The binder covers a patch of a DUF7344 domain-containing protein from Halobacteriales. On one side, a helix ends in a glutamate and runs into a charged loop. On the other, a second helical stretch presents a mixture of polar and nonpolar side chains. The binder is a nanobody, numbered here sequentially along its chain. Structures and binding outcomes alike come from models of the two proteins in complex, and none has been measured.

The target sequence is: MVDRLFEAMSNTQRRRVLVALLERDSREDVPIPEAVHTGEKTLTGLRREMHHSHLPKLEAMGYVRWDQDSQTVTRGPQFEEIAPLLQLLLTNEDALPDEFP

The starting nanobody is: QVQLQESGGGLVQPGGSLRLSCAASGSISLLLNMGWYRQAPGKQREQVATIYRYSGPEYADSVKGRFTISRDNAKNTVYLQMNSLKPEDTAVYYCNARYGGPGGPSEVSWGQGTQVTVSS

Co-folded model of the target and the binder:
Amino acid sequence: MVDRLFEAMSNTQRRRVLVALLERDSREDVPIPEAVHTGEKTLTGLRREMHHSHLPKLEAMGYVRWDQDSQTVTRGPQFEEIAPLLQLLLTNEDALPDEFP
Amino acid sequence: QVQLQESGGGLVQPGGSLRLSCAASGSISLLLNMGWYRQAPGKQREQVATIYRYSGPEYADSVKGRFTISRDNAKNTVYLQMNSLKPEDTAVYYCNARYGGPGGPSEVSWGQGTQVTVSS
């Protein structure tokens, strides 16, 4: 369990997806990559990275439900497992590197 | 509990502009998002705009390109700049905030609302 939490958190794009889900009501759809696009990558490049790596991984861990037709994610059945860690980090943001999430 | 105070509503002609403000006060542990909703007579309350801590802002399709949400963290205040106003924008505008702590459900506070009337 703990290793899975830290594996999910080991990549910037996965952290941004998880934080975007935390920031919203539990039933809201989050458009990906649009909601987490910071401009450092093109939307096309970020979409490819999300599709091939990050969303499949987060879905397999149970943290997201990924709707490929609508290009959105919602909280997965195991999201409550990682939500307290996310909240702890956000509450202690001053102790984290400036580039967090 | 978070207390929300809206201001900036009023009467304006079509094509005009207004800027709404919502100041948050009280005990705010983790502010997740703030936003604006509106309710016209006989209609359901609808989202207008939401600003998040990390994600980009979201807008209703009917206001995209005309309204801009922004935040002043130093003042704990969120703003809604409303340009190119139309009669169909007439409504009571409500500010809300979602906040919470670890392991618990998030809480939502609402303001009292401010009237926006767009009329010839």
């Amino acid at each position: 369990m703990v290793d899975r939490l830290f594996e999910a958190m080991s990549n910037t794009q996965r952290r941004r997806v998880l934080v975007a889900l935390l920031e919203r009501d539990s039933r809201e759809d989050v458009p990906i990559p649009e909601a987490v696009h910071t401009g450092e990558k093109t939307l096309t490049g970020l979409r490819r990275e999300m599709h091939h790596s990050h969303l499949p991984k987060l879905e397999a861990m149970g943290y997201v439900r990924w709707d490929q037709d609508s290009q959105t994610v919602t909280r997965g059945p195991q999201f409550e497992e990682i939500a307290p860690l996310l909240q702890l980090l956000l509450t202690n943001e001053d102790a984290l590197p400036d580039e967090f999430p | 509990q978070v207390q929300l105070q809206e201001s900036g509503g009023g009467l304006v002609q079509p094509g005009g502009s207004l800027r709404l403000s919502c100041a948050a006060s009280g005990s705010i542990s983790l502010l997740l998002n703030m936003g604006w909703y509106r309710q016209a007579p006989g209609k359901q309350r609808e989202q207008v705009a939401t600003i998040y801590r990390y994600s980009g802002p979201e807008y209703a399709d009917s206001v995209k390109g005309r309204f801009t949400i922004s935040r002043d963290n130093a003042k704990n205040t969120v703003y809604l700049q409303m340009n190119s106003l139309k009669p169909e924008d007439t409504a009571v505008y409500y500010c809300n905030a979602r906040y919470g702590g670890p392991g618990g459900p998030s809480e939502v506070s609402w303001g009292q609302g401010t009237q926006v009337t767009v009329s010839s």

At the outset, the nanobody's CDR2 loop gathers around target Glu23 and Arg24, with salt bridges from binder Arg53 to target Glu93 and from binder Glu58 to Arg24. CDR1 rests on target Leu90, and CDR3 reaches target Asp25 and Gln87. Each variant is compared with the working design, the best so far. Replacements always refer to the binder.

The first variant changes tyrosine 52 to arginine and proline 102 to glutamine. The tyrosine lies against target Glu23 and Arg24, while the proline only grazes Gln87. Predicted binding is greatly reduced, and no reliable pose emerges. A positive charge beside Arg24 may be unfavorable, but the two replacements cannot be judged separately.

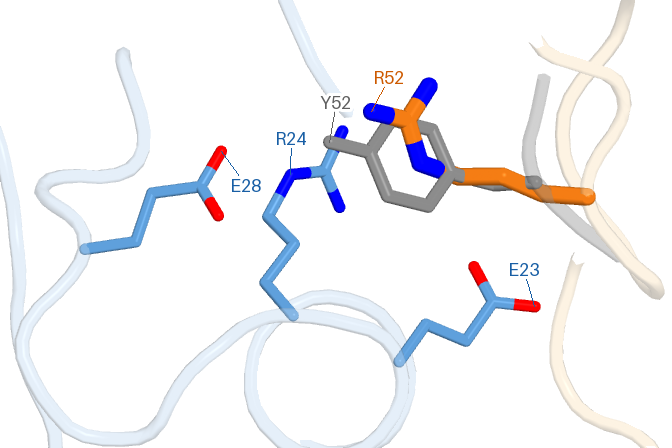
Tyrosine 52 to arginine near target Glu23, Arg24 and Glu28, with the old side chain in gray, the new one in orange and target residues in blue. Here and below, any dashes link polar atoms that lie close in one sampled model; the discussion ignores those that don't recur across predictions.

Another pairs tyrosine 52 to lysine with glycine 101 to threonine, at a position whose backbone hydrogen-bonds to target Gln87. It underperforms in silico by a wide margin, again with no dependable pose. Losing the aromatic ring may be responsible, as may restricting a flexible glycine.

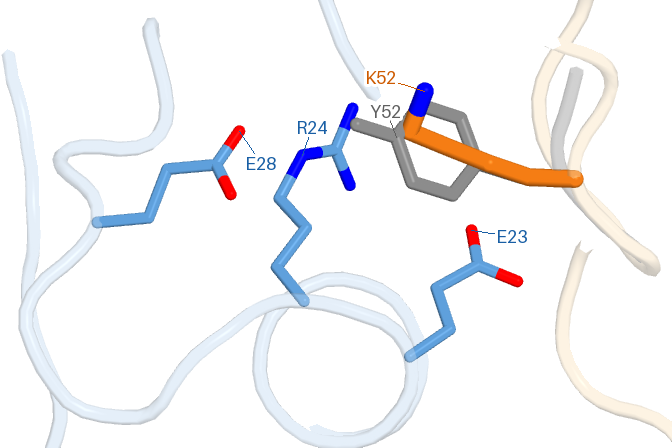
Tyrosine 52 to lysine, with target Glu23, Arg24 and Glu28.

Next come leucine 30 to histidine and arginine 98 to asparagine. The leucine touches target Leu90, and the arginine forms a salt bridge with Asp25. Predicted binding is essentially unchanged, so the working design stands. His30 rests on target Thr91 and Asn98 makes no lasting contact, while binder Ser55, Gly103 and Pro105 gain contacts that may offset the lost bridge.

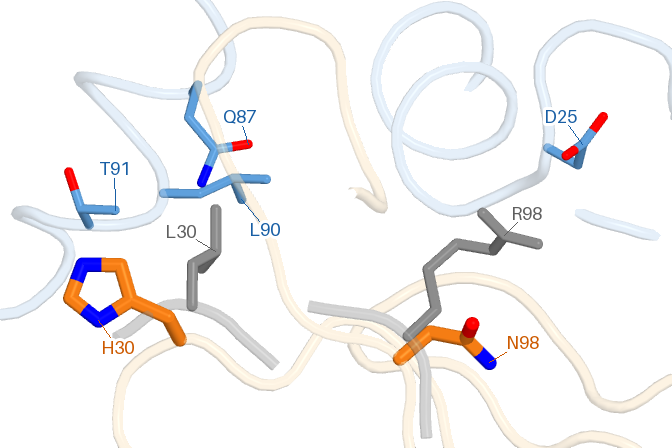
Leucine 30 to histidine and arginine 98 to asparagine, with target Asp25, Gln87, Leu90 and Thr91.

Tyrosine 52 to aspartate is then combined with serine 55 to lysine. Both original residues engage target Glu23 and Arg24, the serine through hydrogen bonds. Predicted binding falls sharply, and the nanobody cannot be placed with confidence. Charge of either sign has now failed to substitute for the ring at 52, although always alongside another replacement.

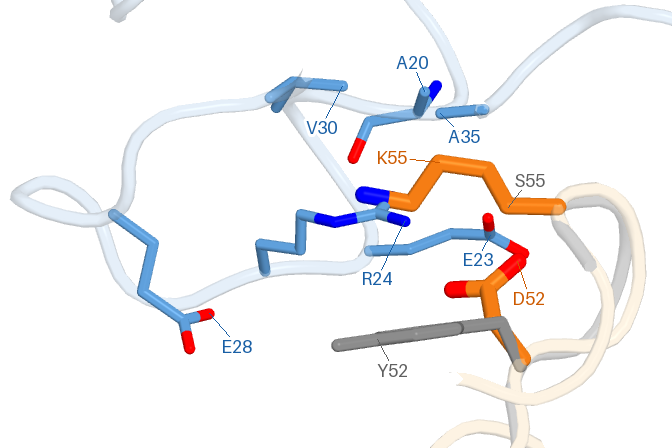
Tyrosine 52 to aspartate and serine 55 to lysine, laid onto the earlier design's pose, with target Ala20, Glu23, Arg24, Glu28 and Ala35.

A further variant takes leucine 32 to asparagine and arginine 53 to leucine. Leu32 brushes target Leu22 and Glu23, while Arg53 pairs with Glu93 and bonds to Glu23 through its backbone. The variant performs on a par with the working design in silico and is set aside. Leu53 keeps the backbone bond, and Asn32 remains marginal. The salt bridge appears dispensable here, perhaps because binder Ser55 gains contact with target Ala20 and Ala35.

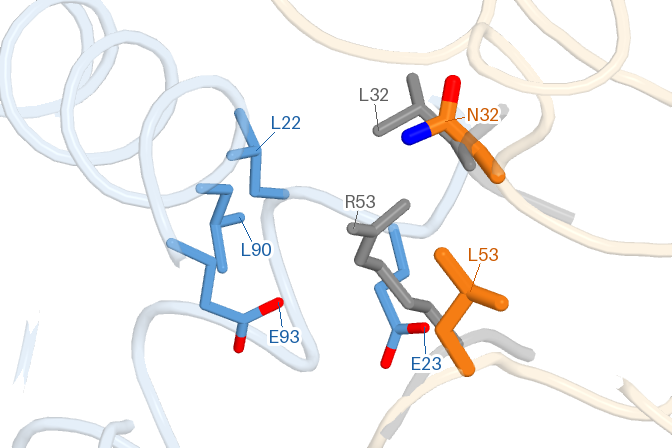
Arginine 53 to leucine and leucine 32 to asparagine, with target Leu22, Glu23, Leu90 and Glu93.

Glycine 103 to aspartate alters a residue whose backbone hydrogen-bonds to target Gln87. Predicted binding stays about level, and the replacement is not kept. The aspartate has no persistent partner, which suggests that the original bond contributes little.

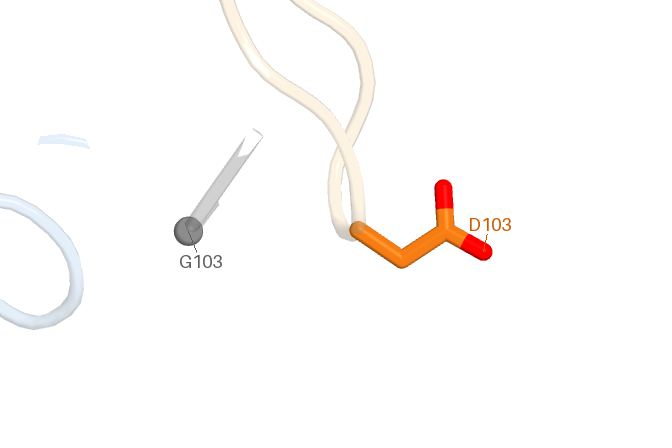
Glycine 103 to aspartate, with the old binder laid onto the new pose and no target residue close enough to draw.

Glycine 100 to isoleucine and serine 106 to alanine change CDR3 positions that have no regular contact with the target. This variant outperforms in silico and becomes the working design. Ile100 lies against target Gln87, while Ala106 stays clear. Binder Leu32, Tyr54 and Ser55 also gain contacts, though Arg98 no longer leans on Asp25. The added surface of isoleucine is a plausible cause, but it is not tested alone.

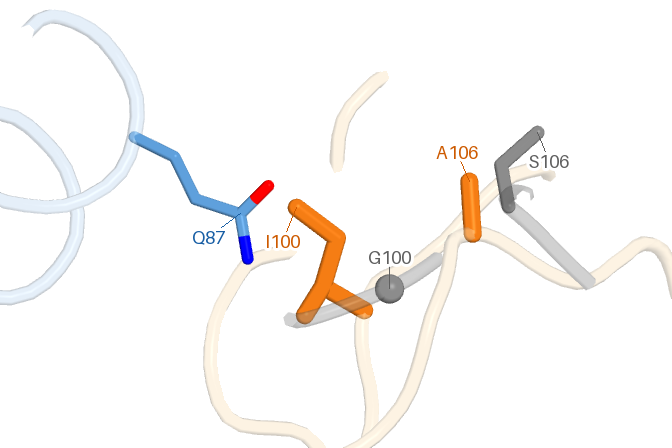
Glycine 100 to isoleucine and serine 106 to alanine, with target Gln87.

The next pair is leucine 30 to valine and glycine 104 to arginine. The leucine now sits on target Leu90 and Thr91, and the glycine skims Gln87. Predicted binding is improved, and both replacements are carried forward. Val30 covers the same residues as before and Arg104 finds no stable partner, so the contacts leave the gain unexplained.

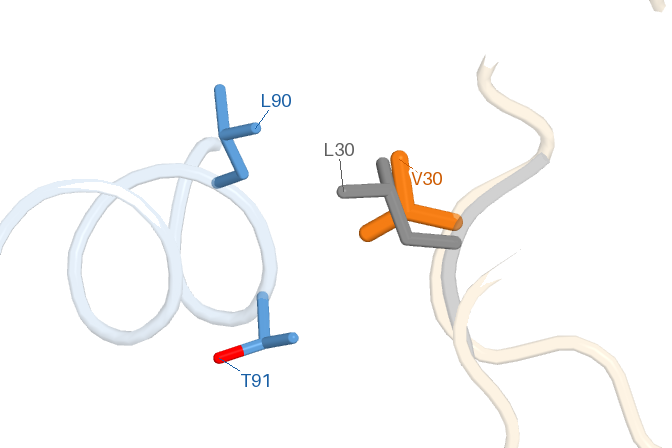
Leucine 30 to valine, with target Leu90 and Thr91.

Asparagine 33 to glycine, arginine 53 to lysine and tyrosine 54 to threonine are made together. Asn33 bonds to the backbone of target Glu23, and Arg53 bonds to Glu23 and bridges to Glu93. Tyr54 spreads across Val19, Glu23, Leu90, Glu93 and Pro101. The variant outperforms in silico, and all three join the working design. Gly33 gives up its contact, while Lys53 keeps the bridge and touches Leu90. Thr54 retains Val19, Pro101 and the backbone bond to Glu23, and adds a side-chain bond to that glutamate. Binder Arg98 now meets Glu23, and the Ala106 backbone bonds to Gln87. Smaller residues may let the loops settle more closely, though no single replacement can take the credit.

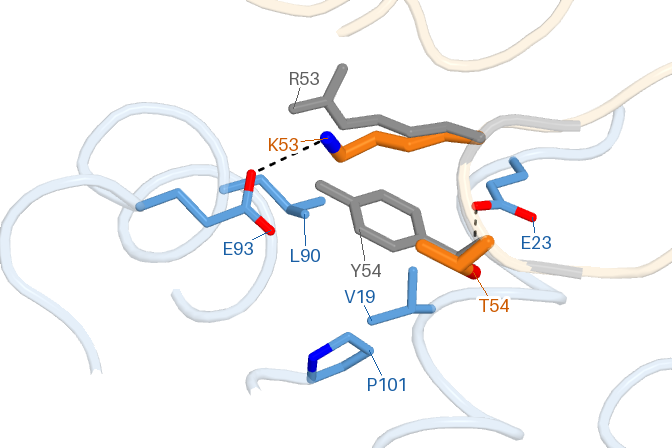
Tyrosine 54 to threonine and arginine 53 to lysine, with target Val19, Glu23, Leu90, Glu93 and Pro101.

Valine 30 to serine accompanies tyrosine 52 to tryptophan. The valine contacts target Leu90 and Thr91, and the tyrosine contacts Glu23 and Arg24. Predicted binding is reduced. Ser30 hardly reaches its neighbors. Trp52 keeps the tyrosine's partners, but the backbone bonds from binder Ser55 to Glu23 and from Ala106 to Gln87 disappear. Either lost nonpolar cover or a bulkier ring could account for the decline.

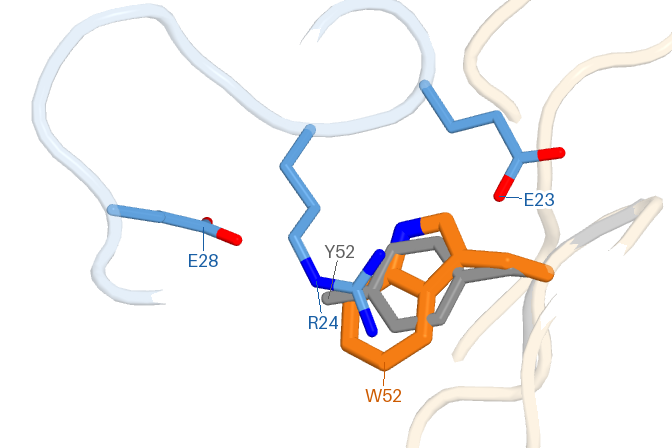
Tyrosine 52 to tryptophan, with target Glu23, Arg24 and Glu28.

In leucine 32 to arginine with alanine 106 to tyrosine, the old residues respectively lie on target Glu23 and bond through the backbone to Gln87. The variant underperforms badly in silico. Arg32 forms salt bridges with Glu23 and Glu93, and Tyr106 lies along Glu23, Arg24 and Asp25. However, binder Thr54 and Ser55 lose their backbone bonds to Glu23, and Val30 leaves Leu90. The larger side chains probably displace CDR2, at a cost that the new bridges do not repay.

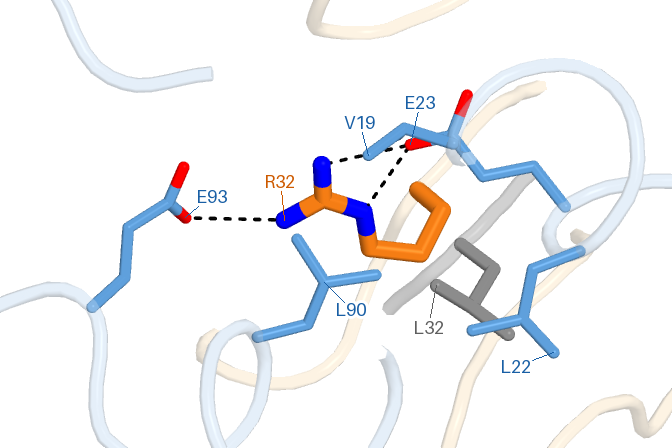
Leucine 32 to arginine, with target Val19, Leu22, Glu23, Leu90 and Glu93.

Proline 57 to isoleucine changes a CDR2 residue with no sustained target contact. Predicted binding is improved, and the working design adopts it. Ile57 also stays off the target, but binder Thr54 now presses on Glu23 and Ser55 on Ala20, while a backbone bond between binder Gly56 and target Ala35 is lost. The benefit is probably indirect, with removal of the rigid proline letting the loop reseat.

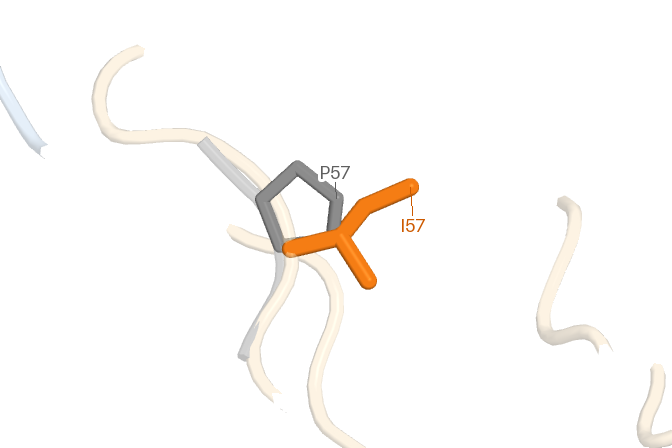
Proline 57 to isoleucine, with no target residue close enough to draw.

Serine 29 to isoleucine enlarges a residue that only just reaches target Thr91. Predicted binding is about the same, and serine stays. The isoleucine does settle against Thr91, but extra contact at this edge seems to add little.

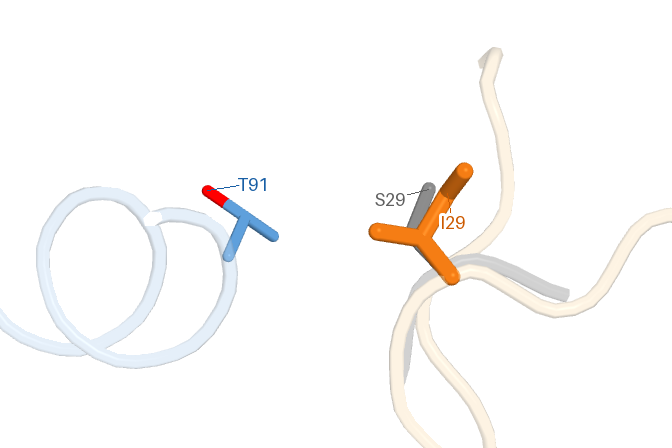
Serine 29 to isoleucine, with target Thr91.

Tyrosine 52 to threonine is tried with alanine 106 to leucine, replacing the ring against target Glu23 and Arg24 and the residue whose backbone bonds to Gln87. Predicted binding is much reduced. Thr52 still touches both partners and hydrogen-bonds to Glu23, while Leu106 moves to target Leu22. Binder Ser55 loses its bonds to Glu23 and its contact with Ala20. As with tyrosine at 106, added bulk coincides with disruption of CDR2, though the missing ring could equally be the cause.

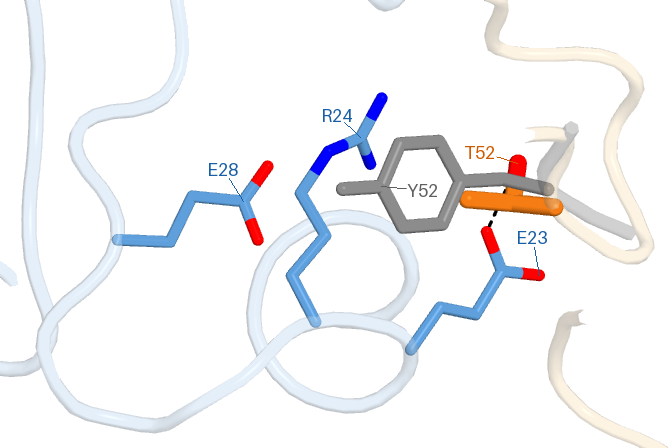
Tyrosine 52 to threonine, with target Glu23, Arg24 and Glu28.

Arginine 98 to leucine comes with arginine 104 to serine. By now Arg98 lies on target Glu23 and Arg24 and hydrogen-bonds to the backbone of Leu22 and Arg24, despite the like charge of nearby Arg75. Arg104 merely brushes Gln87. The variant underperforms in silico. Ser104 remains peripheral, and Leu98 preserves the packing but cannot make the hydrogen bonds. These may matter more than the earlier Asp25 bridge, which was given up without net cost, although position 104 could also contribute.

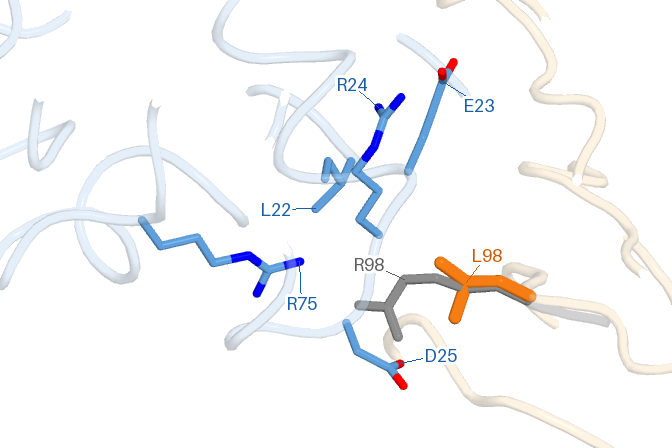
Arginine 98 to leucine, with target Leu22, Glu23, Arg24, Asp25 and Arg75.

Serine 55 to asparagine alters a residue that nestles against target Ala20 and Ala35 and hydrogen-bonds to Glu23 and Arg24. Predicted binding drops steeply. Asn55 holds no steady contact with the target. The site probably has room only for a very small polar group, which also fits the result with lysine here.

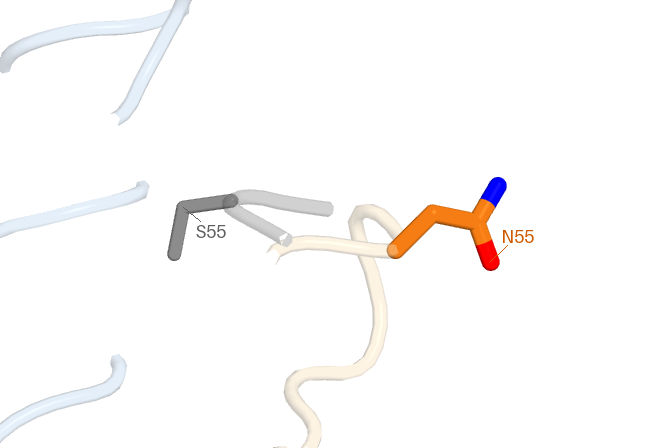
Serine 55 to asparagine, with the old binder laid onto the new pose and no target residue close enough to draw.

The best design overall is the one completed by proline 57 to isoleucine. It also carries Val30, Gly33, Lys53, Thr54, Ile100, Arg104 and Ala106. It far outperforms the starting nanobody in silico, and its interface is modeled with confidence.

Its sequence is: QVQLQESGGGLVQPGGSLRLSCAASGSISVLLGMGWYRQAPGKQREQVATIYKTSGIEYADSVKGRFTISRDNAKNTVYLQMNSLKPEDTAVYYCNARYIGPGRPAEVSWGQGTQVTVSS

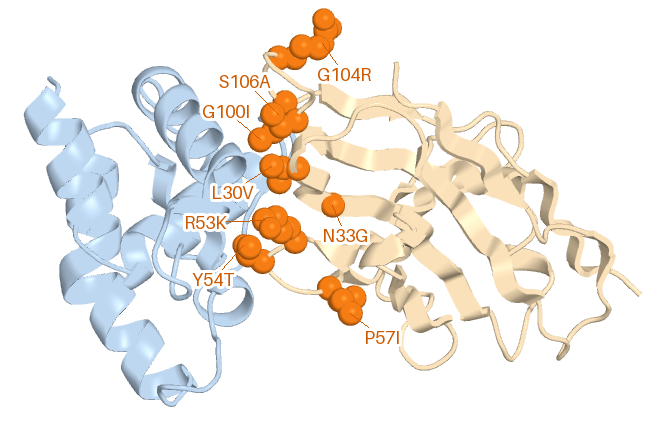
The whole final complex, with the target in pale blue, the binder in pale orange and side chains that differ from the start as orange spheres.

The predictions favor a binder centered on target Glu23 and Arg24. Small hydroxyl residues at binder positions 54 and 55 supply hydrogen bonds, with the clearest evidence for serine at 55. Tyrosine suits position 52, where every variant with a substitute fares worse, although none isolates it. Arg98 bonds to the target backbone, while Lys53 and Glu58 pair with target Glu93 and Arg24. Aliphatic side chains at binder positions 30 and 100 cover target Leu90, Thr91 and Gln87, and isoleucine is preferred to proline at 57. The models argue against enlarging position 55 and, less directly, against bulk at 106 or arginine at 32. Above all, they disfavor new contacts that come at the expense of the CDR2 backbone bonds to Glu23.